Antibody variants against a large polyvalent protein-associated domain

The target is the large polyvalent protein-associated domain-containing protein from Lightbulbvirus, or possibly one domain of it.

Target sequence: MKYNYMLLGRLQMDLDYYLGFGGRNEKHLFYSSIEEHIRETINLWKLLPVKPEWLRATKLIEYKNKALKN

Starting antibody Fv, with each chain numbered sequentially: VH: EVQLVQSGAEVKKPGASVKVSCKASGYTFTDHQMHWVRQAPGQGLEWIGGIYAGNSRAKYRQKFQGRVTMTADTSTSTVYMELSSLRSEDTAVYYCARLYVEESGWRKTYFLDVWGQGTLVTVSS VL: DVQVTQSPSSLSASVGDRVTITCRSSQSISYADGYNLLSWYLHKPGKAPQLLIYEASTRASGVPDRFSGSGSGTDFTLTISSLQPEDFATYYCMQIGPSTITFGQGTKVEIK

Here is the predicted structure of the unmutated complex.
Amino acid sequence: MKYNYMLLGRLQMDLDYYLGFGGRNEKHLFYSSIEEHIRETINLWKLLPVKPEWLRATKLIEYKNKALKN
Amino acid sequence: EVQLVQSGAEVKKPGASVKVSCKASGYTFTDHQMHWVRQAPGQGLEWIGGIYAGNSRAKYRQKFQGRVTMTADTSTSTVYMELSSLRSEDTAVYYCARLYVEESGWRKTYFLDVWGQGTLVTVSS
Amino acid sequence: DVQVTQSPSSLSASVGDRVTITCRSSQSISYADGYNLLSWYLHKPGKAPQLLIYEASTRASGVPDRFSGSGSGTDFTLTISSLQPEDFATYYCMQIGPSTITFGQGTKVEIK
């Protein structure tokens, strides 16, 4: 369980990097594509019994919209 | 092994532009970002912006938006920072620094690991 | 934007003293308690800044073990366990956000 929260943190960090300084380079994502990475991030978030305060559903929607628009 | 070598000192008048170069060696240039940080006399370090060499996408501190342009030349492994409409307040030492992304298993972090020697830009009448 | 504030702005200490510098961010900069995008730099006049600590607590290669970092969330600390004459310098914390980098204002350490 603690591992899943740490992995979620890594996945969020990768999205922030991708959308910011990473310049949309998929090389540094944990998953091999942005589409897969977003999907796996959302899936992991849904699995957590207690949703973390540092990553709310509205932020996930924001990530999906920004990442998949281009 | 990793080195960042900057162009020499510049003296400019207010209103001019300056273009500082930063030549990288010892690593895969297109895999990393280059950031620019300056220090004016008696002041602390101030981040200006950064560019990802692999795709030339840049991000600038809001304060410099509209006055700064960063470009990368992959054929020479060189990043340029151009600052326009210079003021006396822009007198500073300008550093380039590589943002290194460290990955170990599932851990990831980033930091400015290698710095250029600095370029003094003096803006005076 | 995340703001980072160092304390103190300056200090004087003797060789051998334990020195503590703090850096506080305006909001949490940790990811899942395990990822802290905060670094510490040493800067001497006429020299390029030098990385000391990254990820809050990891010492960079070649940095003496008298330098250590700790903290998470909003509160971070750089400690010099036994100050040496070569340690007089200005120290900066640096936070990396997704699209911005922010330096603390610096802490000047002077040797008595």
């Amino acid at each position: 369980m603690k591992y899943n929260y740490m992995l979620l943190g890594r996945l969020q960090m990768d999205l922030d990097y991708y959308l910011g300084f990473g310049g949309r380079n998929e090389k540094h994502l944990f998953y091999s594509s942005i589409e897969e990475h977003i999907r796996e991030t959302i899936n992991l978030w849904k699995l957590l019994p207690v949703k973390p305060e540092w990553l709310r559903a509205t932020k996930l929607i924001e990530y999906k919209n920004k990442a998949l628009k281009n | 092994e990793v080195q960042l070598v900057q162009s020499g000192a510049e003296v400019k008048k207010p209103g001019a532009s300056v273009k500082v170069s930063c030549k990288a060696s010892g690593y895969t240039f297109t895999d990393h970002q280059m950031h620019w940080v300056r220090q004016a006399p008696g002041q602390g370090l101030e981040w200006i912006g950064g560019i990802y060499a692999g795709n030339s996408r840049a991000k600038y501190r809001q304060k410099f938006q509209g006055r700064v342009t960063m470009t990368a030349d992959t054929s020479t492994s060189t990043v340029y920072m151009e600052l326009s409409s210079l003021r006396s307040e822009d007198t500073a030492v300008y550093y380039c620094a590589r943002l290194y992304v460290e990955e170990s298993g599932w851990r990831k972090t980033y930091f400015l690991d290698v710095w250029g020697q600095g370029t003094l830009v003096t803006v005076s009448s | 934007d995340v703001q980072v504030t160092q304390s103190p702005s300056s200090l004087s200490a003797s060789v051998g003293d334990r020195v503590t510098i703090t850096c506080r961010s305006s909001q949490s900069i940790s990811y899942a308690d395990g990822y802290n995008l905060l670094s510490w730099y040493l800067h001497k006049p006429g020299k390029a800044p030098q990385l000391l600590i990254y990820e809050a607590s990891t010492r960079a290669s070649g940095v003496p073990d008298r330098f250590s970092g700790s903290g998470s969330g909003t509160d971070f600390t750089l400690t010099i366990s036994s100050l040496q004459p070569e340690d007089f310098a200005t120290y900066y914390c640096m936070q990396i956000g997704p699209s911005t980098i922010t330096f603390g204002q610096g802490t000047k350490v002077e040797i008595k």

Nothing here has been tested in the laboratory, so all structures and effects on binding are computed predictions.

The first round puts valine in place of light Gly97, in CDR-L3, and computed binding is essentially unchanged. Glycine only grazes target Phe21, and valine does no more despite its added hydrophobic bulk. The starting design remains the baseline, the design on which each mutation is made and against which it is judged.

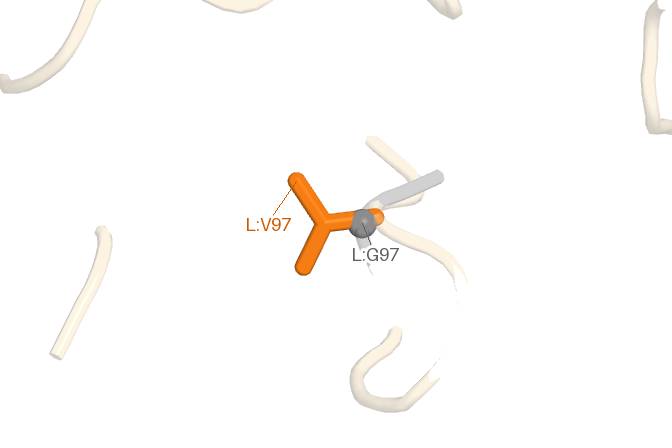
Valine in place of light Gly97, with the old side chain gray and the new one orange; target residues, blue in close-ups, are too distant to appear here. Only one of the repeated predictions is pictured each time, with dashes for its possible hydrogen bonds; the discussion ignores those that don't recur across predictions.

Asparagine in place of heavy Asp31, in CDR-H1, comes out level in the prediction. The salt bridge to target Lys27 gives way to simple packing against that lysine. The charge pair seems to add little, as is common where water competes for both partners, and Asp31 stays.

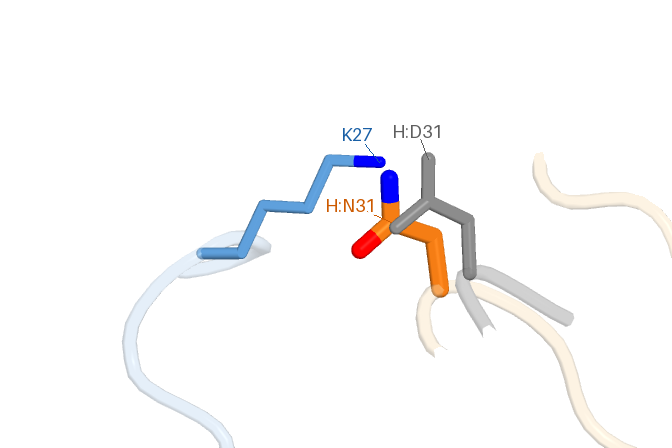
Asparagine in place of heavy Asp31, beside target Lys27.

With threonine in place of light Tyr31, in CDR-L1, the antibody is predicted to bind about as well. Tyrosine lies against target Gly9, Gln12, Met13 and Asp16 and hydrogen bonds to Asp16, while threonine just brushes Met13. New heavy-chain contacts, including a hydrogen bond from heavy Tyr52 to target His28, may offset the loss. The baseline stands.

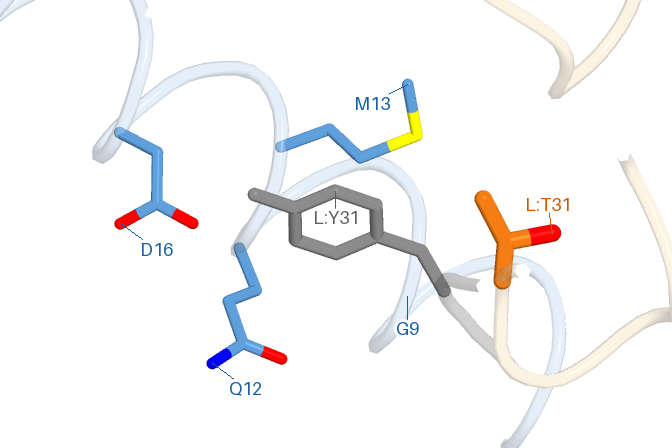
Threonine in place of light Tyr31, with target Gly9, Gln12, Met13 and Asp16.

Next comes leucine in place of heavy Glu103, in CDR-H3, and the modelled interface holds steady. Glutamate forms a salt bridge with target Arg10 and a hydrogen bond to target His28. Nonpolar leucine can make neither and hardly reaches those residues, so the contacts do not explain the tie. Glu103 is retained.

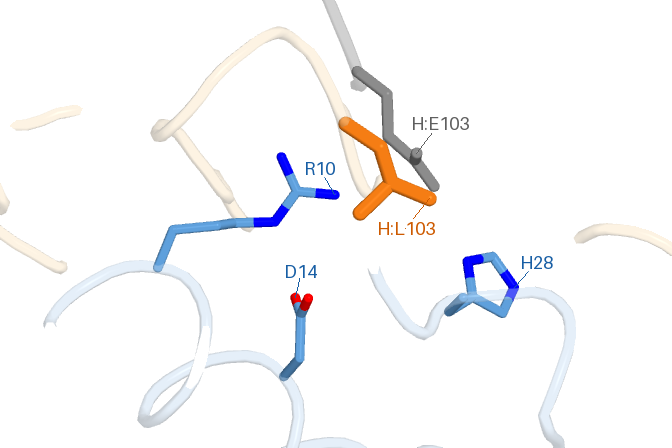
Leucine in place of heavy Glu103, with target Arg10, Asp14 and His28.

Tryptophan in place of light Tyr35, in CDR-L1, leaves computed binding about where it was. Both aromatic side chains cover Gly9, Arg10 and Met13 on a target helix. The larger ring system apparently does the same job, and it is not adopted.

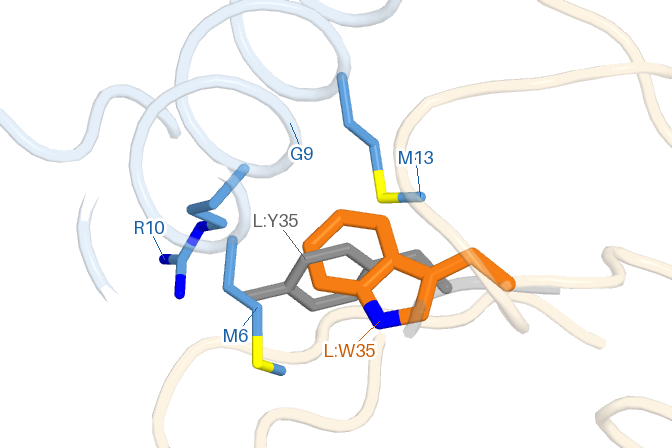
Tryptophan in place of light Tyr35, with target Met6, Gly9, Arg10 and Met13.

Glutamate in place of heavy Asp31 ties with the baseline in the prediction. The longer acid preserves the salt bridge to target Lys27 and also rests against that residue. The extra reach brings no evident benefit, so aspartate stays.

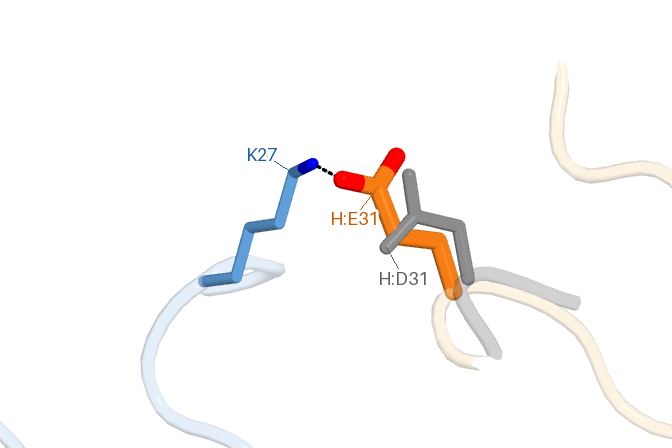
Glutamate in place of heavy Asp31, beside target Lys27.

This round puts proline in place of light Tyr31, and computed binding scarcely moves. Proline gives up the ring's packing and the hydrogen bond to target Asp16, only skimming target Gly9, Gln12 and Trp54. No new contacts elsewhere compensate, which suggests that the tyrosine matters less than its broad footprint implies. The baseline is unchanged.

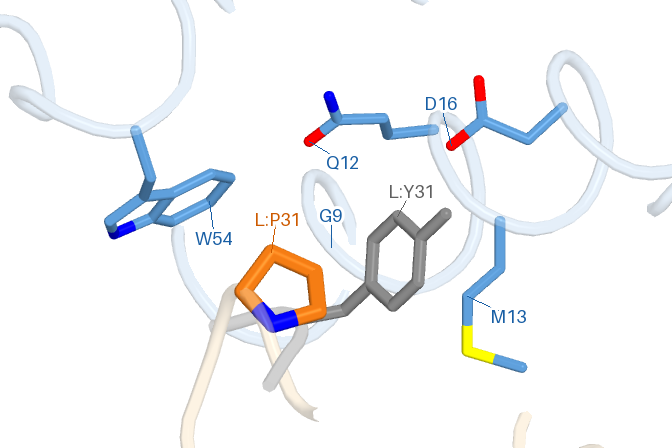
Proline in place of light Tyr31, with target Gly9, Gln12, Met13, Asp16 and Trp54.

With proline in place of light Tyr35, the modelled interface neither improves nor deteriorates. Packing on target Met13 survives, but that on target Gly9 and Arg10 is lost. Meanwhile heavy Gly105 gains a backbone hydrogen bond to target Arg10 and heavy Trp106 meets target Phe30, perhaps balancing the loss. Tyr35 is kept.

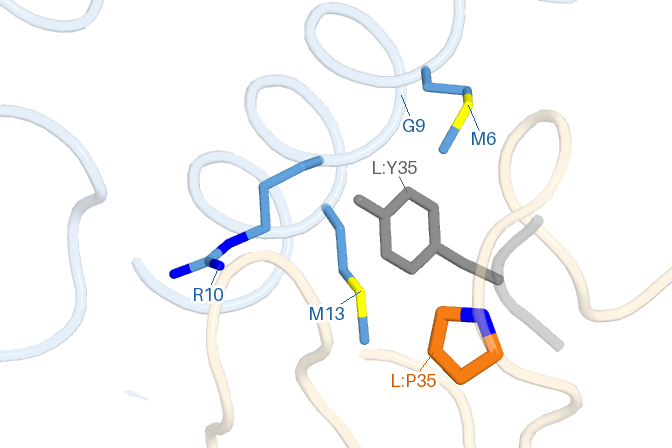
Proline in place of light Tyr35, with target Met6, Gly9, Arg10 and Met13.

Isoleucine in place of light Tyr31 comes out even in the prediction. Of the tyrosine's partners it holds only target Met13, a natural match for an aliphatic side chain. Threonine, proline and isoleucine all fare alike, so neither the ring nor its bond to target Asp16 appears essential. Tyrosine remains in the baseline.

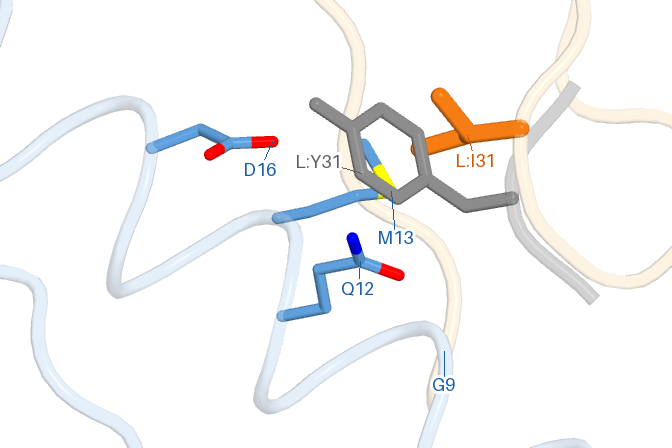
Isoleucine in place of light Tyr31, with target Gly9, Gln12, Met13 and Asp16.

Leucine in place of light Ile96, in CDR-L3, makes no real difference to computed binding. Moving the side chain's branch point loosens its contact with target Phe21, while light Ala32 picks up target Met6. Other antibody residues still surround Phe21, which may cushion the change. The mutation is set aside.

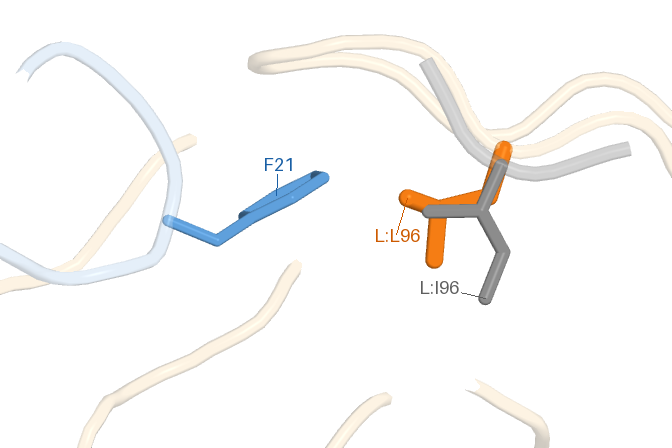
Leucine in place of light Ile96, beside target Phe21.

With aspartate in place of heavy Arg57, in CDR-H2, computed binding goes up. Both residues sit against Gly23 in a target loop, but arginine also brings its positive charge close to target Arg24. Aspartate forms no salt bridge there, so relief of repulsion is the likely reason for the gain. Elsewhere, heavy Trp106 gains contact with target Phe30 and loses its backbone hydrogen bond to target Arg10. This variant becomes the baseline.

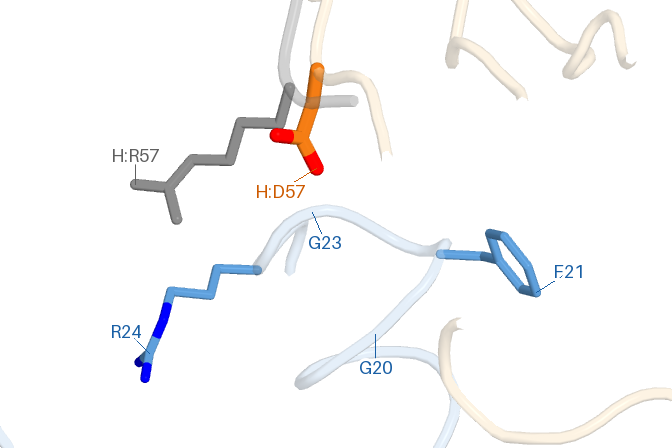
Aspartate in place of heavy Arg57, with target Gly20, Phe21, Gly23 and Arg24.

Isoleucine in place of heavy Trp106, in CDR-H3, comes out far ahead in the prediction. In the baseline, tryptophan leans on target Leu7 and Phe30. Isoleucine keeps both, adds target Tyr3 and Met6, and restores the backbone hydrogen bond to target Arg10. A compact, branched side chain probably settles into this hydrophobic patch better than a wide, flat indole. Light Tyr35 also gains a hydrogen bond to the backbone of target Met6, although some packing on target Tyr17 and Phe21 is lost. Ile106 is carried forward with Asp57.

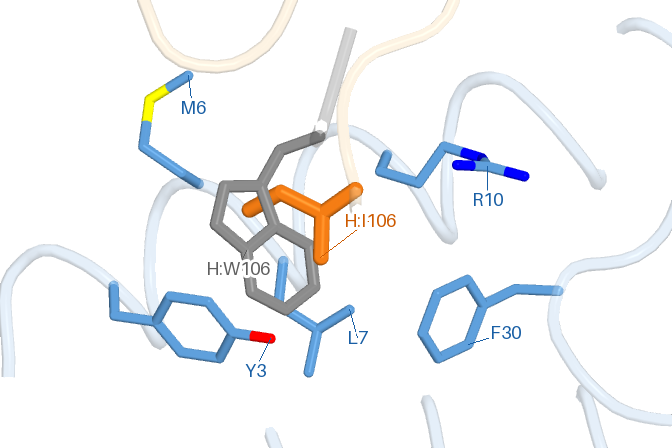
Isoleucine in place of heavy Trp106, with target Tyr3, Met6, Leu7, Arg10 and Phe30.

Next comes serine in place of heavy Gln33, in CDR-H1, and the modelled interface improves. Glutamine hydrogen bonds to target Tyr17 and the backbone of target Phe21 and presses against Phe21, whereas serine makes only glancing contact with Phe21. Those losses cannot explain a gain. The smaller residue may instead let its neighbours settle closer, since heavy Asp31 now packs against target Lys27 and makes a backbone hydrogen bond to target His28, and heavy Tyr52 reaches target Gly22. Ser33 joins the baseline.

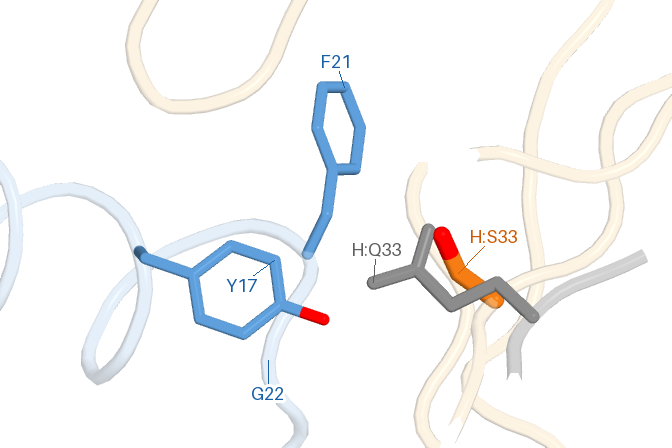
Serine in place of heavy Gln33, with target Tyr17, Phe21 and Gly22.

With valine in place of heavy Asp31, the antibody is predicted to bind much as before. Valine still rests on target Lys27 but loses the salt bridge and the backbone hydrogen bond to target His28. Together with asparagine and glutamate, this suggests that charge counts for little here. The baseline keeps Asp31.

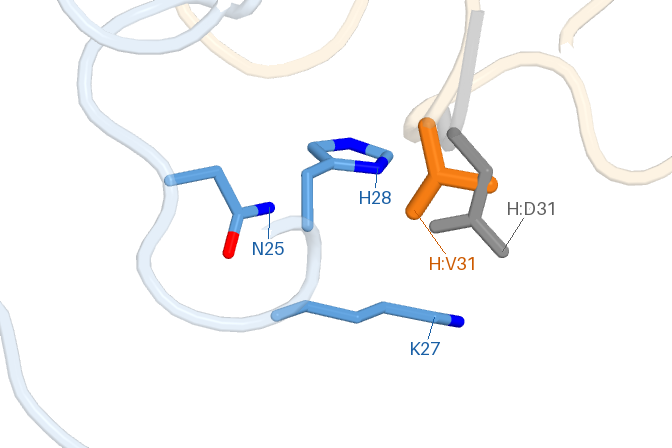
Valine in place of heavy Asp31, with target Asn25, Lys27 and His28.

Valine in place of heavy Lys108, in CDR-H3, leaves computed binding roughly level. Lysine forms a salt bridge with target Asp14 and a hydrogen bond to the backbone of target His28, but it also lies against the like-charged target Arg10. Valine simply packs against target Arg10 and Met13. Lost attraction and relieved repulsion may cancel, and Lys108 stays.

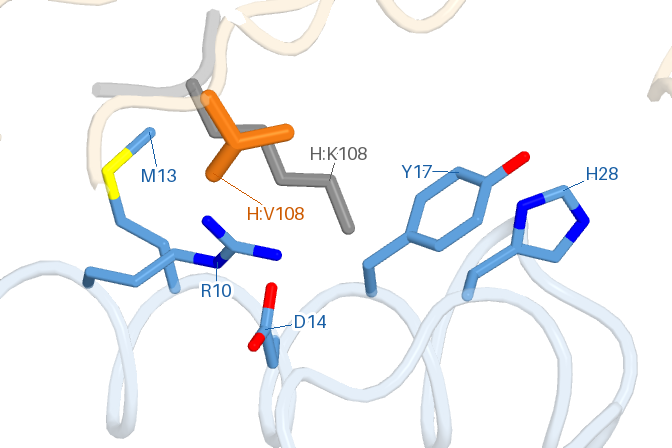
Valine in place of heavy Lys108, with target Arg10, Met13, Asp14, Tyr17 and His28.

This round puts valine in place of light Ile101, in CDR-L3, and the prediction is a draw. Though shorter by a carbon, valine still reaches target Phe21, so either branched side chain seems adequate. The baseline stands.

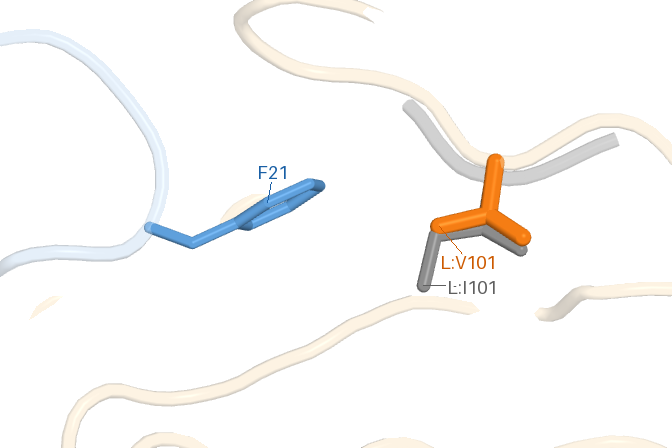
Valine in place of light Ile101, beside target Phe21.

The best design overall has serine in place of Gln33, aspartate in place of Arg57 and isoleucine in place of Trp106, all in the heavy chain. It is predicted to bind far better than the starting antibody, and its interface is modelled with confidence.

Final sequence: VH: EVQLVQSGAEVKKPGASVKVSCKASGYTFTDHSMHWVRQAPGQGLEWIGGIYAGNSDAKYRQKFQGRVTMTADTSTSTVYMELSSLRSEDTAVYYCARLYVEESGIRKTYFLDVWGQGTLVTVSS VL: DVQVTQSPSSLSASVGDRVTITCRSSQSISYADGYNLLSWYLHKPGKAPQLLIYEASTRASGVPDRFSGSGSGTDFTLTISSLQPEDFATYYCMQIGPSTITFGQGTKVEIK

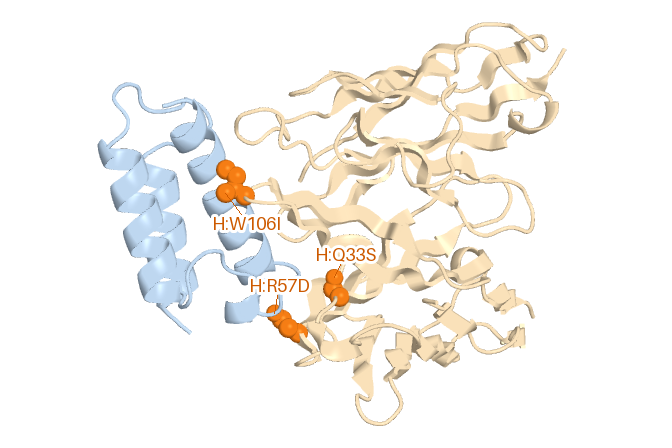
The whole final complex, with the target pale blue, the antibody pale orange, and heavy Ser33, Asp57 and Ile106 as orange spheres.

The predictions most strongly favor a compact hydrophobic side chain at heavy position 106, facing target Tyr3, Met6, Leu7 and Phe30. They also favor aspartate at heavy 57, near target Arg24, and a small residue such as serine at heavy 33. The features to avoid appear to be a bulky ring at 106, positive charge at 57 and a longer side chain at 33, even one that makes hydrogen bonds. Each preference rests on a single substitution.

In the rest of the modelled interface, heavy His35, Trp47, Lys59 and Leu99 and light Ile96 and Ile101 surround target Phe21 with rings and aliphatic chains. Heavy Tyr110 covers target Met13 and Tyr17, while heavy Tyr52 and Asn55 offer hydrogen bonds to target Asn25, His28 and the Gly23 backbone. These heavy-chain residues are never varied, so their importance is inferred from contacts alone. Heavy 31, 103 and 108 and light 31, 35, 96, 97 and 101 accept the mutations tried without predicted gain. On this target, the predictions seem to reward hydrophobic fit and compatible charge more than an abundance of polar contacts.